Biochemist: The target is a winged helix-turn-helix domain-containing protein from Gammaproteobacteria: AGQGNPISLTRKEFLLLWLLASRAGEIVPRTAIASEVWGINFDSETNTVDVAIRRLRAKVDDPFEKKLIMTVRGMGYRLQAE

The starting antibody Fv, numbered sequentially along its heavy (HC) and light (LC) chains, is: VH: QVQLQESGPGLVKPSETLSLTCTVSGGSIDADGVVWGWIRQPPGKGLEWIGSILDGSYTSYNPSLKSRVTISVDTSKNQFSLKMNSMTAADTAVYYCAREDYQVVRTRRLRLLADSDYWGQGTLVTVSS VL: QSALTQPPSVSGAPGQRVAISCTGSSAKIGGYLFIHWYQQLPRTAPKLLIYGNNKRPSGVPDRFSGSQSGTSASLVITGLQPEDEADYFCQSFRFRGSRQVFGTGTKVTVL

Predicted starting complex, target first:
Amino acid sequence: AGQGNPISLTRKEFLLLWLLASRAGEIVPRTAIASEVWGINFDSETNTVDVAIRRLRAKVDDPFEKKLIMTVRGMGYRLQAE
Amino acid sequence: QVQLQESGPGLVKPSETLSLTCTVSGGSIDADGVVWGWIRQPPGKGLEWIGSILDGSYTSYNPSLKSRVTISVDTSKNQFSLKMNSMTAADTAVYYCAREDYQVVRTRRLRLLADSDYWGQGTLVTVSS
Amino acid sequence: QSALTQPPSVSGAPGQRVAISCTGSSAKIGGYLFIHWYQQLPRTAPKLLIYGNNKRPSGVPDRFSGSQSGTSASLVITGLQPEDEADYFCQSFRFRGSRQVFGTGTKVTVL
């Protein structure tokens, strides 16, 4: 189609996307994501960020040919800049 | 029928801190997909976005105001607030609170929309000695 | 400091068509606008008029329409009526920084 595809996100998925968008083009460390999105101490929820990113990708990236959320190994995640 | 109402002082002395509260009725401040914002308008002038808050903690601020602005949420009172330090005469304005709805749209790019669909009636804040 | 420029005023007689442009710098907008429009009647709060470039909220007459091309957007009012005399503001969401920018505003005068 010629129109954009609306995407329904949960509150946490939207907050995660908003954080990545606010720093688009920059690497956002897993620790920053955990702190900003969930307010959690990093030593107690080691995989929460990765699971949330996977769920977000399932909605905003996986259905599309071009991927916008990048994993930067050992560093964190980056949303591709406009 | 979401309604927003600003409250706080109408007069603030130079160098002091403005504190405003927006009370949300007819809906929950925790509603999914909404962002809460503050916008101001100097008399006879245009609109200036101050900042927004999502999920009670994640803020975004106008870069020109960021150093002196704090937005917070009190979910138990269904309210969100604005604090602005170091007020000057240039800060005299009508201050509006607003609800912003979001939509995520994917085309070739990812777009986040945040439009202000409900506004408070506004409160004039004058900065004067 | 606004990146969105609008004409300061436009005017038309009742029944006429007026158009309001909202133009961004390509450096600040990234070559694509996703624009909302607000109507502000005298001494009232702004009201959402058009969202997502061209969508009307319930209750907004179809004589209001919006469009976007490149770094420019347009609000068109056809069949201009006296109650359309107001200030009109465009607004964009800046993806980088998750921040909002309002246009400079346009006063519509009905002659």
């Amino acid at each position: 189609a010629g129109q954009g595809n609306p995407i329904s996100l949960t509150r946490k998925e939207f907050l995660l996307l908003w954080l990545l968008a606010s720093r688009a083009g920059e690497i956002v460390p897993r620790t920053a994501i955990a702190s900003e999105v969930w307010g959690i101490n990093f030593d107690s929820e080691t995989n929460t960020v990765d699971v949330a990113i996977r769920r977000l990708r399932a909605k905003v990236d996986d259905p599309f040919e071009k991927k916008l959320i990048m994993t930067v190994r050992g560093m964190g995640y980056r949303l591709q800049a406009e | 029928q979401v309604q927003l109402q600003e409250s706080g002082p109408g007069l603030v002395k130079p160098s002091e801190t403005l504190s405003l509260t927006c009370t949300v009725s007819g809906g929950s401040i925790d509603a999914d997909g909404v962002v809460w914002g503050w916008i101001r308008q100097p008399p006879g002038k245009g609109l200036e976005w101050i900042g927004s808050i999502l999920d009670g903690s994640y803020t975004s601020y106008n870069p020109s105001l960021k150093s002196r602005v704090t937005i917070s949420v009190d979910t138990s009172k269904n309210q969100f607030s604005l604090k602005m330090n170091s007020m000057t005469a240039a800060d005299t304005a009508v201050y509006y609170c607003a609800r912003e709805d979001y939509q995520v749209v994917r085309t070739r790019r990812l777009r986040l929309l945040a439009d202000s669909d409900y506004w408070g009636q506004g409160t004039l804040v004058t900065v004067s000695s | 400091q606004s990146a969105l420029t609008q004409p300061p005023s436009v005017s038309g007689a009742p029944g006429q068509r007026v158009a309001i442009s909202c133009t961004g710098s390509s450096a600040k907008i990234g070559g694509y606008l996703f624009i909302h429009w607000y109507q502000q009647l005298p001494r009232t709060a702004p009201k959402l008029l058009i969202y997502g470039n061209n969508k009307r909220p319930s209750g907004v007459p179809d004589r209001f329409s919006g469009s976007q091309s490149g770094t420019s957007a347009s609000l068109v009012i056809t069949g201009l009526q006296p109650e359309d005399e107001a200030d009109y503001f465009c607004q964009s969401f800046r993806f980088r920084g998750s921040r909002q920018v309002f246009g400079t505003g346009t006063k519509v005068t009905v002659l």

How does it sit?

Structural biologist: All structures and binding effects here are computed estimates, untested by experiment. I label antibody residues HC or LC; the rest are the target's. CDR-H2 lies against helical Phe14, Leu15 and Trp18, while HC Asp32 and HC Asp55 form salt bridges with Arg11. CDR-H3 pairs with the backbone of Asn5 and Ile7 and reaches Leu17, and CDR-L3 sits by Ala21 and Ser22.

Biochemist: What does HC Tyr102→Met do in CDR-H3?

Structural biologist: The design ranks about the same and is not kept. Methionine loses tyrosine's hydrogen bond to the Leu9 backbone but still rests against Phe14, suggesting that nonpolar contact suffices here.

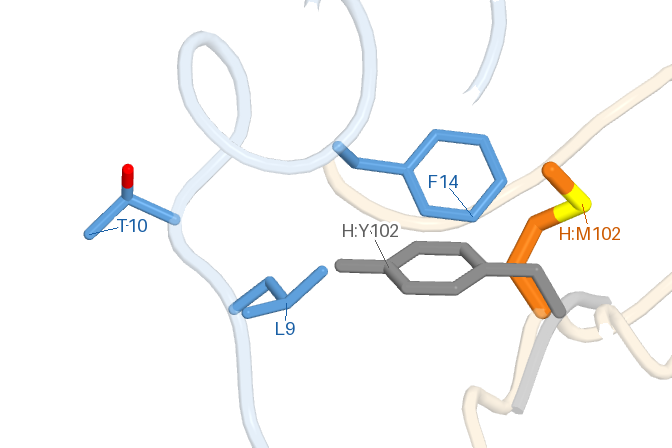
HC Tyr102→Met beside Leu9, Thr10 and Phe14, with the old side chain gray, the new one orange and target residues blue. Here and below, any dashes link polar atoms that lie close in one sampled model; some don't hold up in repeat predictions, and the text doesn't count them.

Biochemist: What about HC Tyr58→Phe, HC Thr107→Ser and LC Phe34→Tyr together?

Structural biologist: Predicted affinity increases, making this the best design so far. In CDR-H2, HC Phe58 gives up the Ser22 hydrogen bond and Leu19 contact, keeps Leu15, Trp18 and Glu36, and adds Val37. In CDR-L1, LC Tyr34 hydrogen-bonds to the Gly2 backbone, where phenylalanine had no lasting contact. HC Ser107, like threonine, only grazes the target. Moving a hydroxyl from a greasy patch to an available backbone may help, but no edit is isolated.

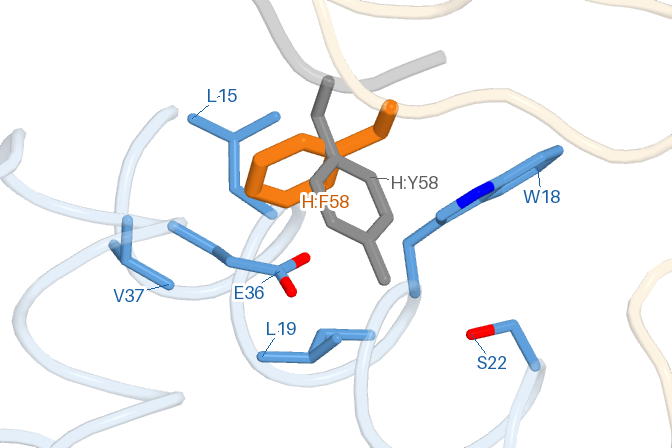
HC Tyr58→Phe with Leu15, Trp18, Leu19, Ser22, Glu36 and Val37.

Biochemist: With those carried forward, how does HC Tyr102→Phe fare?

Structural biologist: Predicted affinity is essentially unchanged, so tyrosine stays. Both rings lie against Phe14 and Trp18, and the hydroxyl again seems dispensable.

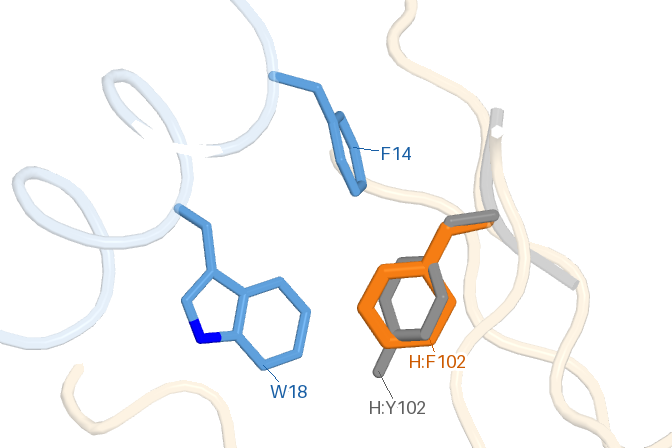
HC Tyr102→Phe beside Phe14 and Trp18.

Biochemist: And HC Arg106→Tyr, further along CDR-H3?

Structural biologist: It ranks level with the best design so far, which stands. Tyrosine keeps the Asn5 backbone pairing and Phe64 contact. It loses the Asp61 salt bridge, hydrogen bonds to the Val60 and Lys66 backbones, and contact with Ile7 and Leu68. The contacts don't explain why that costs so little.

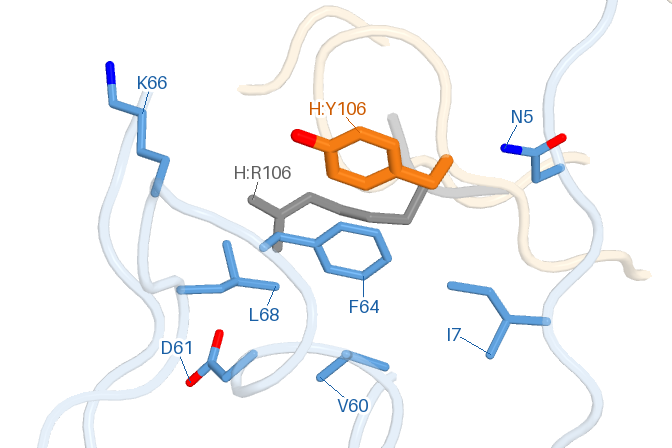
HC Arg106→Tyr with Asn5, Ile7, Val60, Asp61, Phe64, Lys66 and Leu68.

Biochemist: What happens with LC Tyr34→Lys?

Structural biologist: The modelled interface deteriorates, and the edit is dropped. Tyrosine's packing and hydrogen bond at Gly2 give way to a faint brush with Gly2 and Gln3. A positive charge without a partner may be unwelcome beside the target's N-terminus.

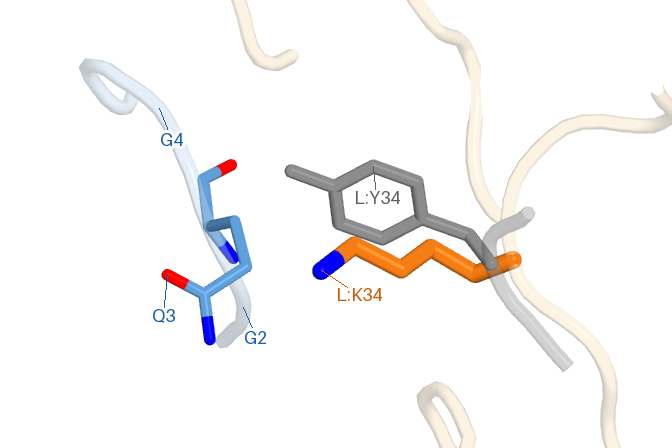
LC Tyr34→Lys near Gly2, Gln3 and Gly4.

Biochemist: How about HC Leu112→Thr in CDR-H3 with LC Gly97→Glu in CDR-L3?

Structural biologist: The pair is predicted to impair binding and is discarded. HC Thr112 loses leucine's light touch on Phe14 and Leu17, and LC Glu97 loses glycine's backbone hydrogen bond with Ala21. A shorter, polar side chain may suit that hydrophobic surface poorly, though either edit could be responsible.

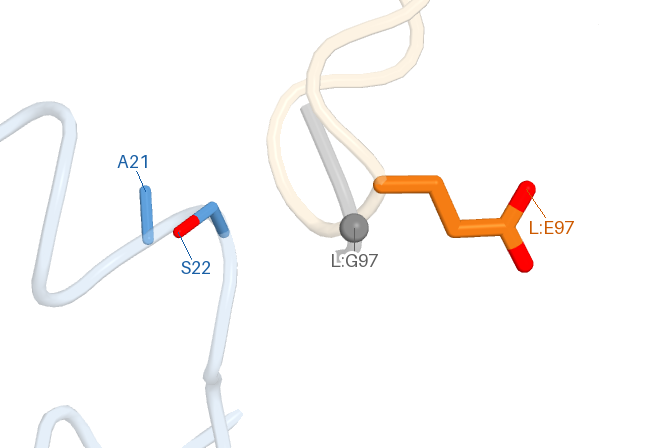
LC Gly97→Glu near Ala21 and Ser22.

Biochemist: What comes of HC Val104→Glu with HC Leu112→Val?

Structural biologist: The design ranks far worse, and neither edit is kept. No reliable binding arrangement emerges, so the new contacts are unknown. HC Val104 normally nestles among Leu9, Phe14 and Leu17 while pairing with the Ile7 backbone. Burying a carboxylate there would probably be costly, but shortening HC Leu112 may contribute.

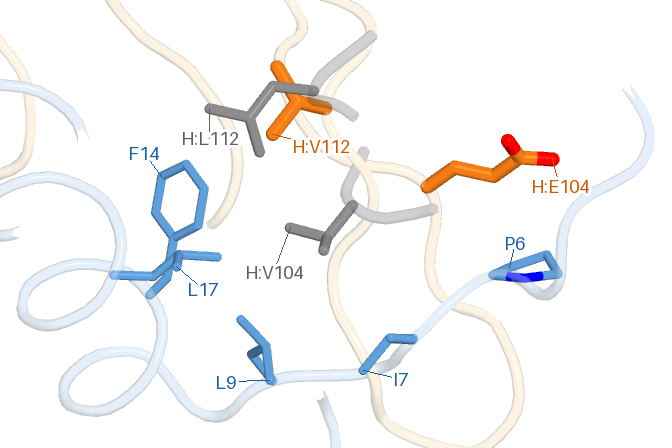
HC Val104→Glu and HC Leu112→Val laid onto the earlier design's pose, with Pro6, Ile7, Leu9, Phe14 and Leu17.

Biochemist: And HC Phe58→Leu with LC Arg96→Ala?

Structural biologist: The modelled interface holds steady, and the best design so far remains. HC Leu58 keeps Leu15 and Trp18 while trading Glu36 and Val37 for Leu19, so an aliphatic side chain apparently serves too. LC Ala96 skims Ala21 and Ala24, just as arginine does.

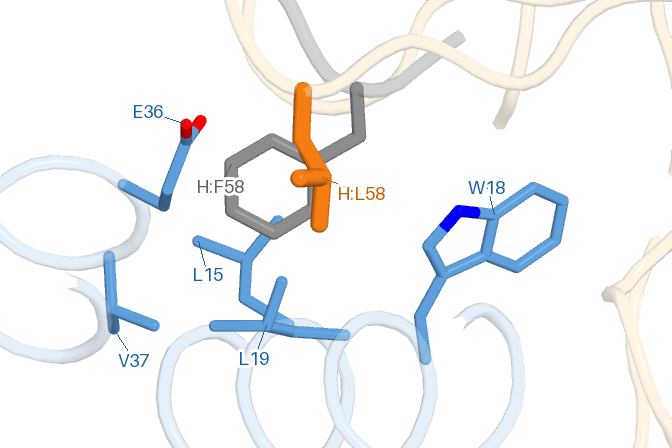
HC Phe58→Leu with Leu15, Trp18, Leu19, Glu36 and Val37.

Biochemist: What does HC Ala114→Leu do in CDR-H3?

Structural biologist: It is predicted to improve binding and joins the best design so far. Alanine makes no persistent contact, whereas leucine reaches Trp18, and HC Leu112 now settles against Leu17 and Trp18. Tighter nonpolar packing in this area plausibly outweighs losing the HC Asp32 salt bridge to Arg11 and the HC Tyr102 contact with Trp18.

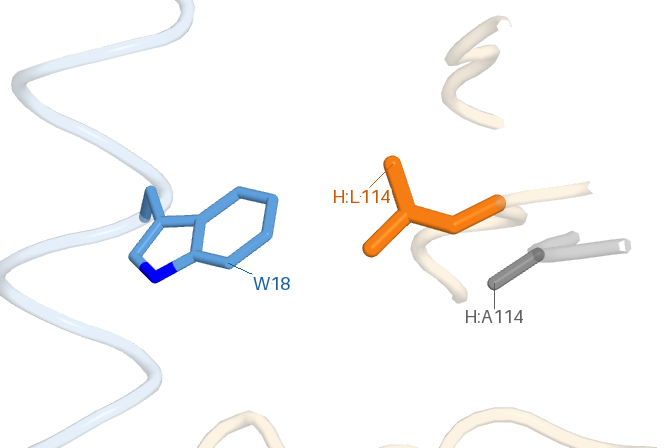
HC Ala114→Leu beside Trp18.

Biochemist: From there, what about HC Leu114→Ile, LC Tyr34→Asp and LC Gly97→Tyr?

Structural biologist: The ranking hardly moves, and none is adopted. HC Ile114 loses Trp18, LC Asp34 loses tyrosine's Gln3 contact and hydrogen bonds to the Gly2 and Gly4 backbones, and LC Tyr97 loses the Ala21 backbone bond. These losses don't account for a level result, which cautions against calling any of those contacts essential.

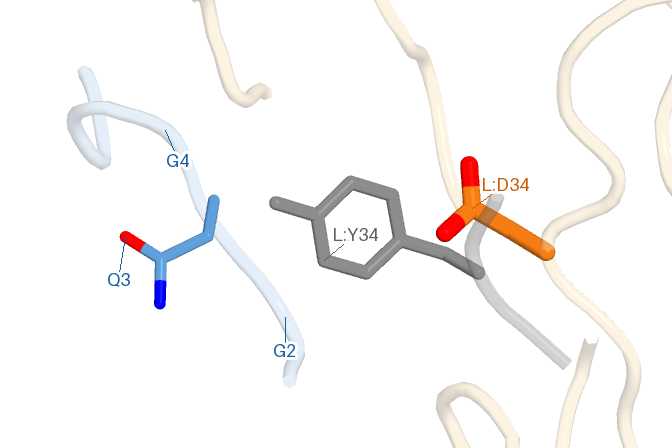
LC Tyr34→Asp near Gly2, Gln3 and Gly4.

Biochemist: How do HC Ser60→His and LC Tyr34→Met compare?

Structural biologist: Predicted affinity stays about the same, so both are left behind. In CDR-H2, HC His60 touches Trp18 as serine does. LC Met34 lacks tyrosine's hydrogen bonds and only brushes Gln3, while HC Asp32 regains its Arg11 salt bridge. Lysine's earlier penalty may therefore reflect its charge more than the missing tyrosine, though accompanying edits blur the comparison.

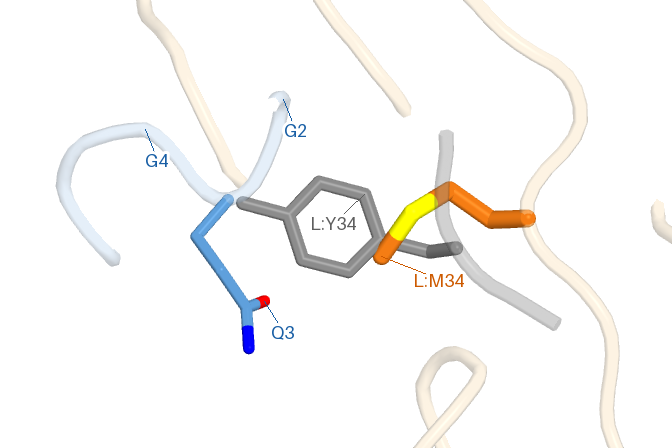
LC Tyr34→Met near Gly2, Gln3 and Gly4.

Biochemist: What about HC Val104→Leu with LC Phe95→Leu?

Structural biologist: Predicted affinity decreases, and the earlier residues stay. HC Leu104 retains the Ile7 backbone pairing and contact with Leu9 and Leu17, but loses Phe14. In CDR-L3, LC Leu95 keeps Ala21 but misses Ala24 and Leu79, which the ring reaches. Both edits preserve hydrophobicity, so shape probably matters at one or both sites.

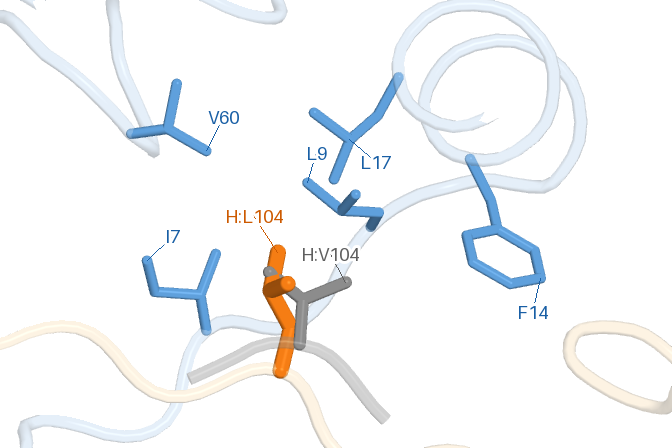
HC Val104→Leu with Ile7, Leu9, Phe14, Leu17 and Val60.

Biochemist: And HC Leu112→Phe with LC Ser98→Leu?

Structural biologist: The modelled interface improves, and this becomes the best design so far. HC Phe112 keeps Phe14, Leu17 and Trp18 and extends to Ala21. In CDR-L3, LC Leu98 gives up serine's hydrogen bonds to the Trp18 and Ser22 backbones, still lies against both residues, and also gains Ala21. The HC Asp32 salt bridge to Arg11 returns. Fuller hydrophobic coverage of this helix is a likely explanation, though the credit belongs to the pair.

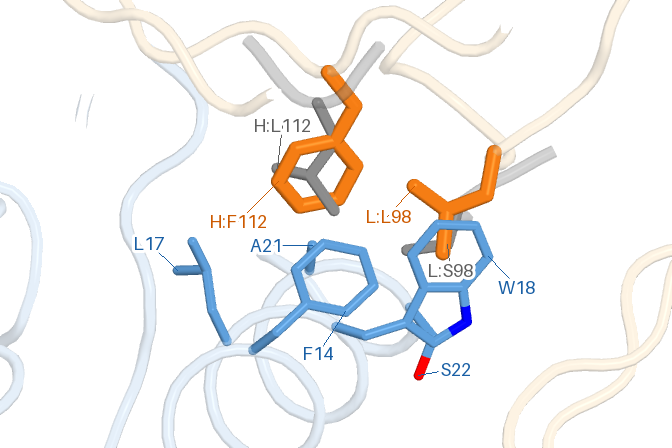
HC Leu112→Phe and LC Ser98→Leu with Phe14, Leu17, Trp18, Ala21 and Ser22.

Biochemist: On that background, what do HC Arg106→Tyr, HC Ser107→Asp and LC Leu98→Val do?

Structural biologist: The design ranks worse and is set aside. HC Tyr106 again sheds the Asp61 salt bridge and the Val60 and Lys66 hydrogen bonds. HC Asp107 rests on Gly4, which serine merely grazes. LC Val98 keeps leucine's partners, but HC Phe112 loses Trp18 and Ala21. Since the tyrosine edit alone was neutral earlier, loosened helix packing may matter more, but the cause is unresolved.

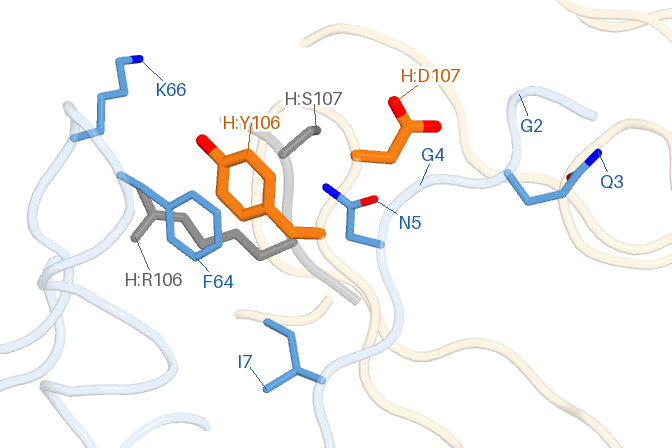
HC Arg106→Tyr and HC Ser107→Asp with Gly2, Gln3, Gly4, Asn5, Ile7, Phe64 and Lys66.

Biochemist: What about HC Leu54→Phe in CDR-H2 with LC Arg99→Val?

Structural biologist: Predicted affinity decreases, so neither is retained. HC Phe54 keeps Phe14 and Leu15 but loses Trp18, perhaps because a rigid ring fits less well than leucine. Neither residue at LC position 99 maintains target contact, although an indirect effect is possible.

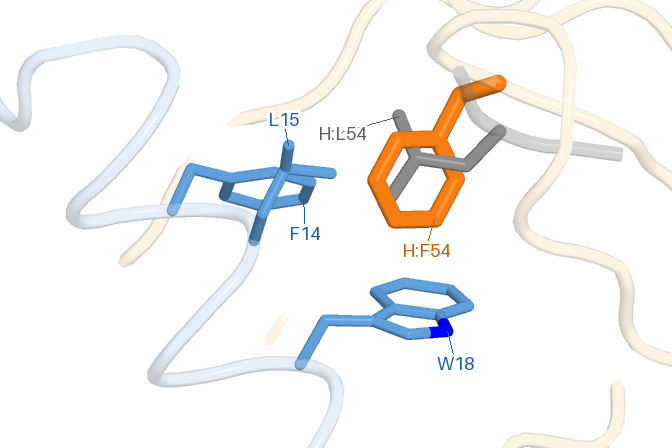
HC Leu54→Phe beside Phe14, Leu15 and Trp18.

Biochemist: And HC Asp32→Ser, HC Leu54→Phe and HC Val105→Thr?

Structural biologist: They are predicted to impair binding severely and are dropped. The antibody shifts on the target. HC Ser32 loses the Arg11 salt bridge, and HC Phe54 meets Arg11 and Phe14 while leaving Leu15 and Trp18. HC Thr105 keeps Gly4 and Asn5 and hydrogen-bonds to the Gln3 backbone, but loses Pro6. HC Phe58 also leaves Trp18 and Leu19, suggesting that CDR-H2 is unseated, though no single edit can be blamed.

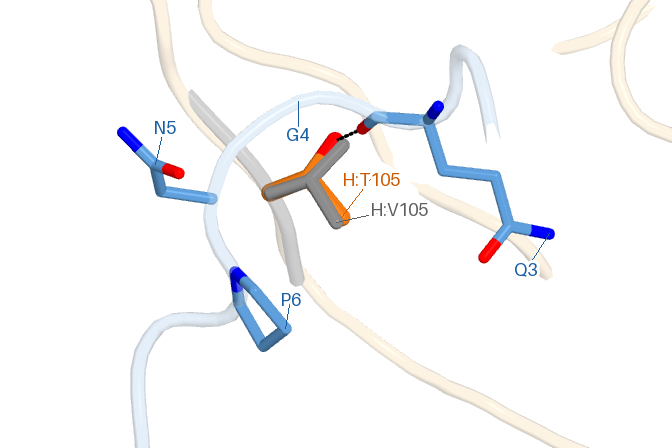
HC Val105→Thr with Gln3, Gly4, Asn5 and Pro6.

Biochemist: Which design is best overall?

Structural biologist: The one combining HC Tyr58→Phe, HC Thr107→Ser, HC Leu112→Phe, HC Ala114→Leu, LC Phe34→Tyr and LC Ser98→Leu. It ranks far better than the start, with a confidently predicted interface.

Its sequences are: VH: QVQLQESGPGLVKPSETLSLTCTVSGGSIDADGVVWGWIRQPPGKGLEWIGSILDGSFTSYNPSLKSRVTISVDTSKNQFSLKMNSMTAADTAVYYCAREDYQVVRSRRLRFLLDSDYWGQGTLVTVSS VL: QSALTQPPSVSGAPGQRVAISCTGSSAKIGGYLYIHWYQQLPRTAPKLLIYGNNKRPSGVPDRFSGSQSGTSASLVITGLQPEDEADYFCQSFRFRGLRQVFGTGTKVTVL

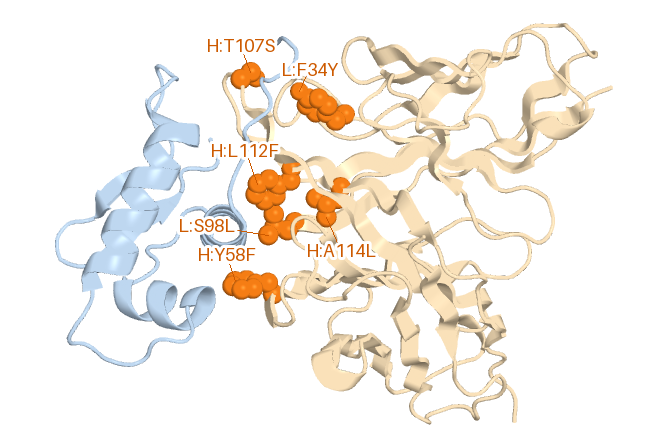
The whole final complex, with the target pale blue, the binder pale orange and side chains that differ from the start as orange spheres.

Biochemist: So what does this target want from a binder?

Structural biologist: The predictions favor well-fitted hydrophobic coverage of Phe14, Leu15, Leu17, Trp18 and Ala21. HC Leu54, HC Phe112, HC Leu114 and LC Leu98 surround Trp18, along with phenylalanine or leucine at HC position 58. Compact HC Val104 sits among Leu9, Phe14 and Leu17, and the LC Phe95 ring reaches Leu79. Around this core, HC Asp32 and HC Asp55 engage Arg11, and CDR-H3 pairs with the Asn5 and Ile7 backbone.

HC position 102 accepts tyrosine, phenylalanine or methionine, and HC Arg106 looks more replaceable than its contacts imply. The predictions argue against lysine at LC position 34. On less direct evidence from combined edits, they also disfavor charge or extra bulk at HC position 104, a ring at HC position 54, and smaller side chains at HC position 112 or LC position 95.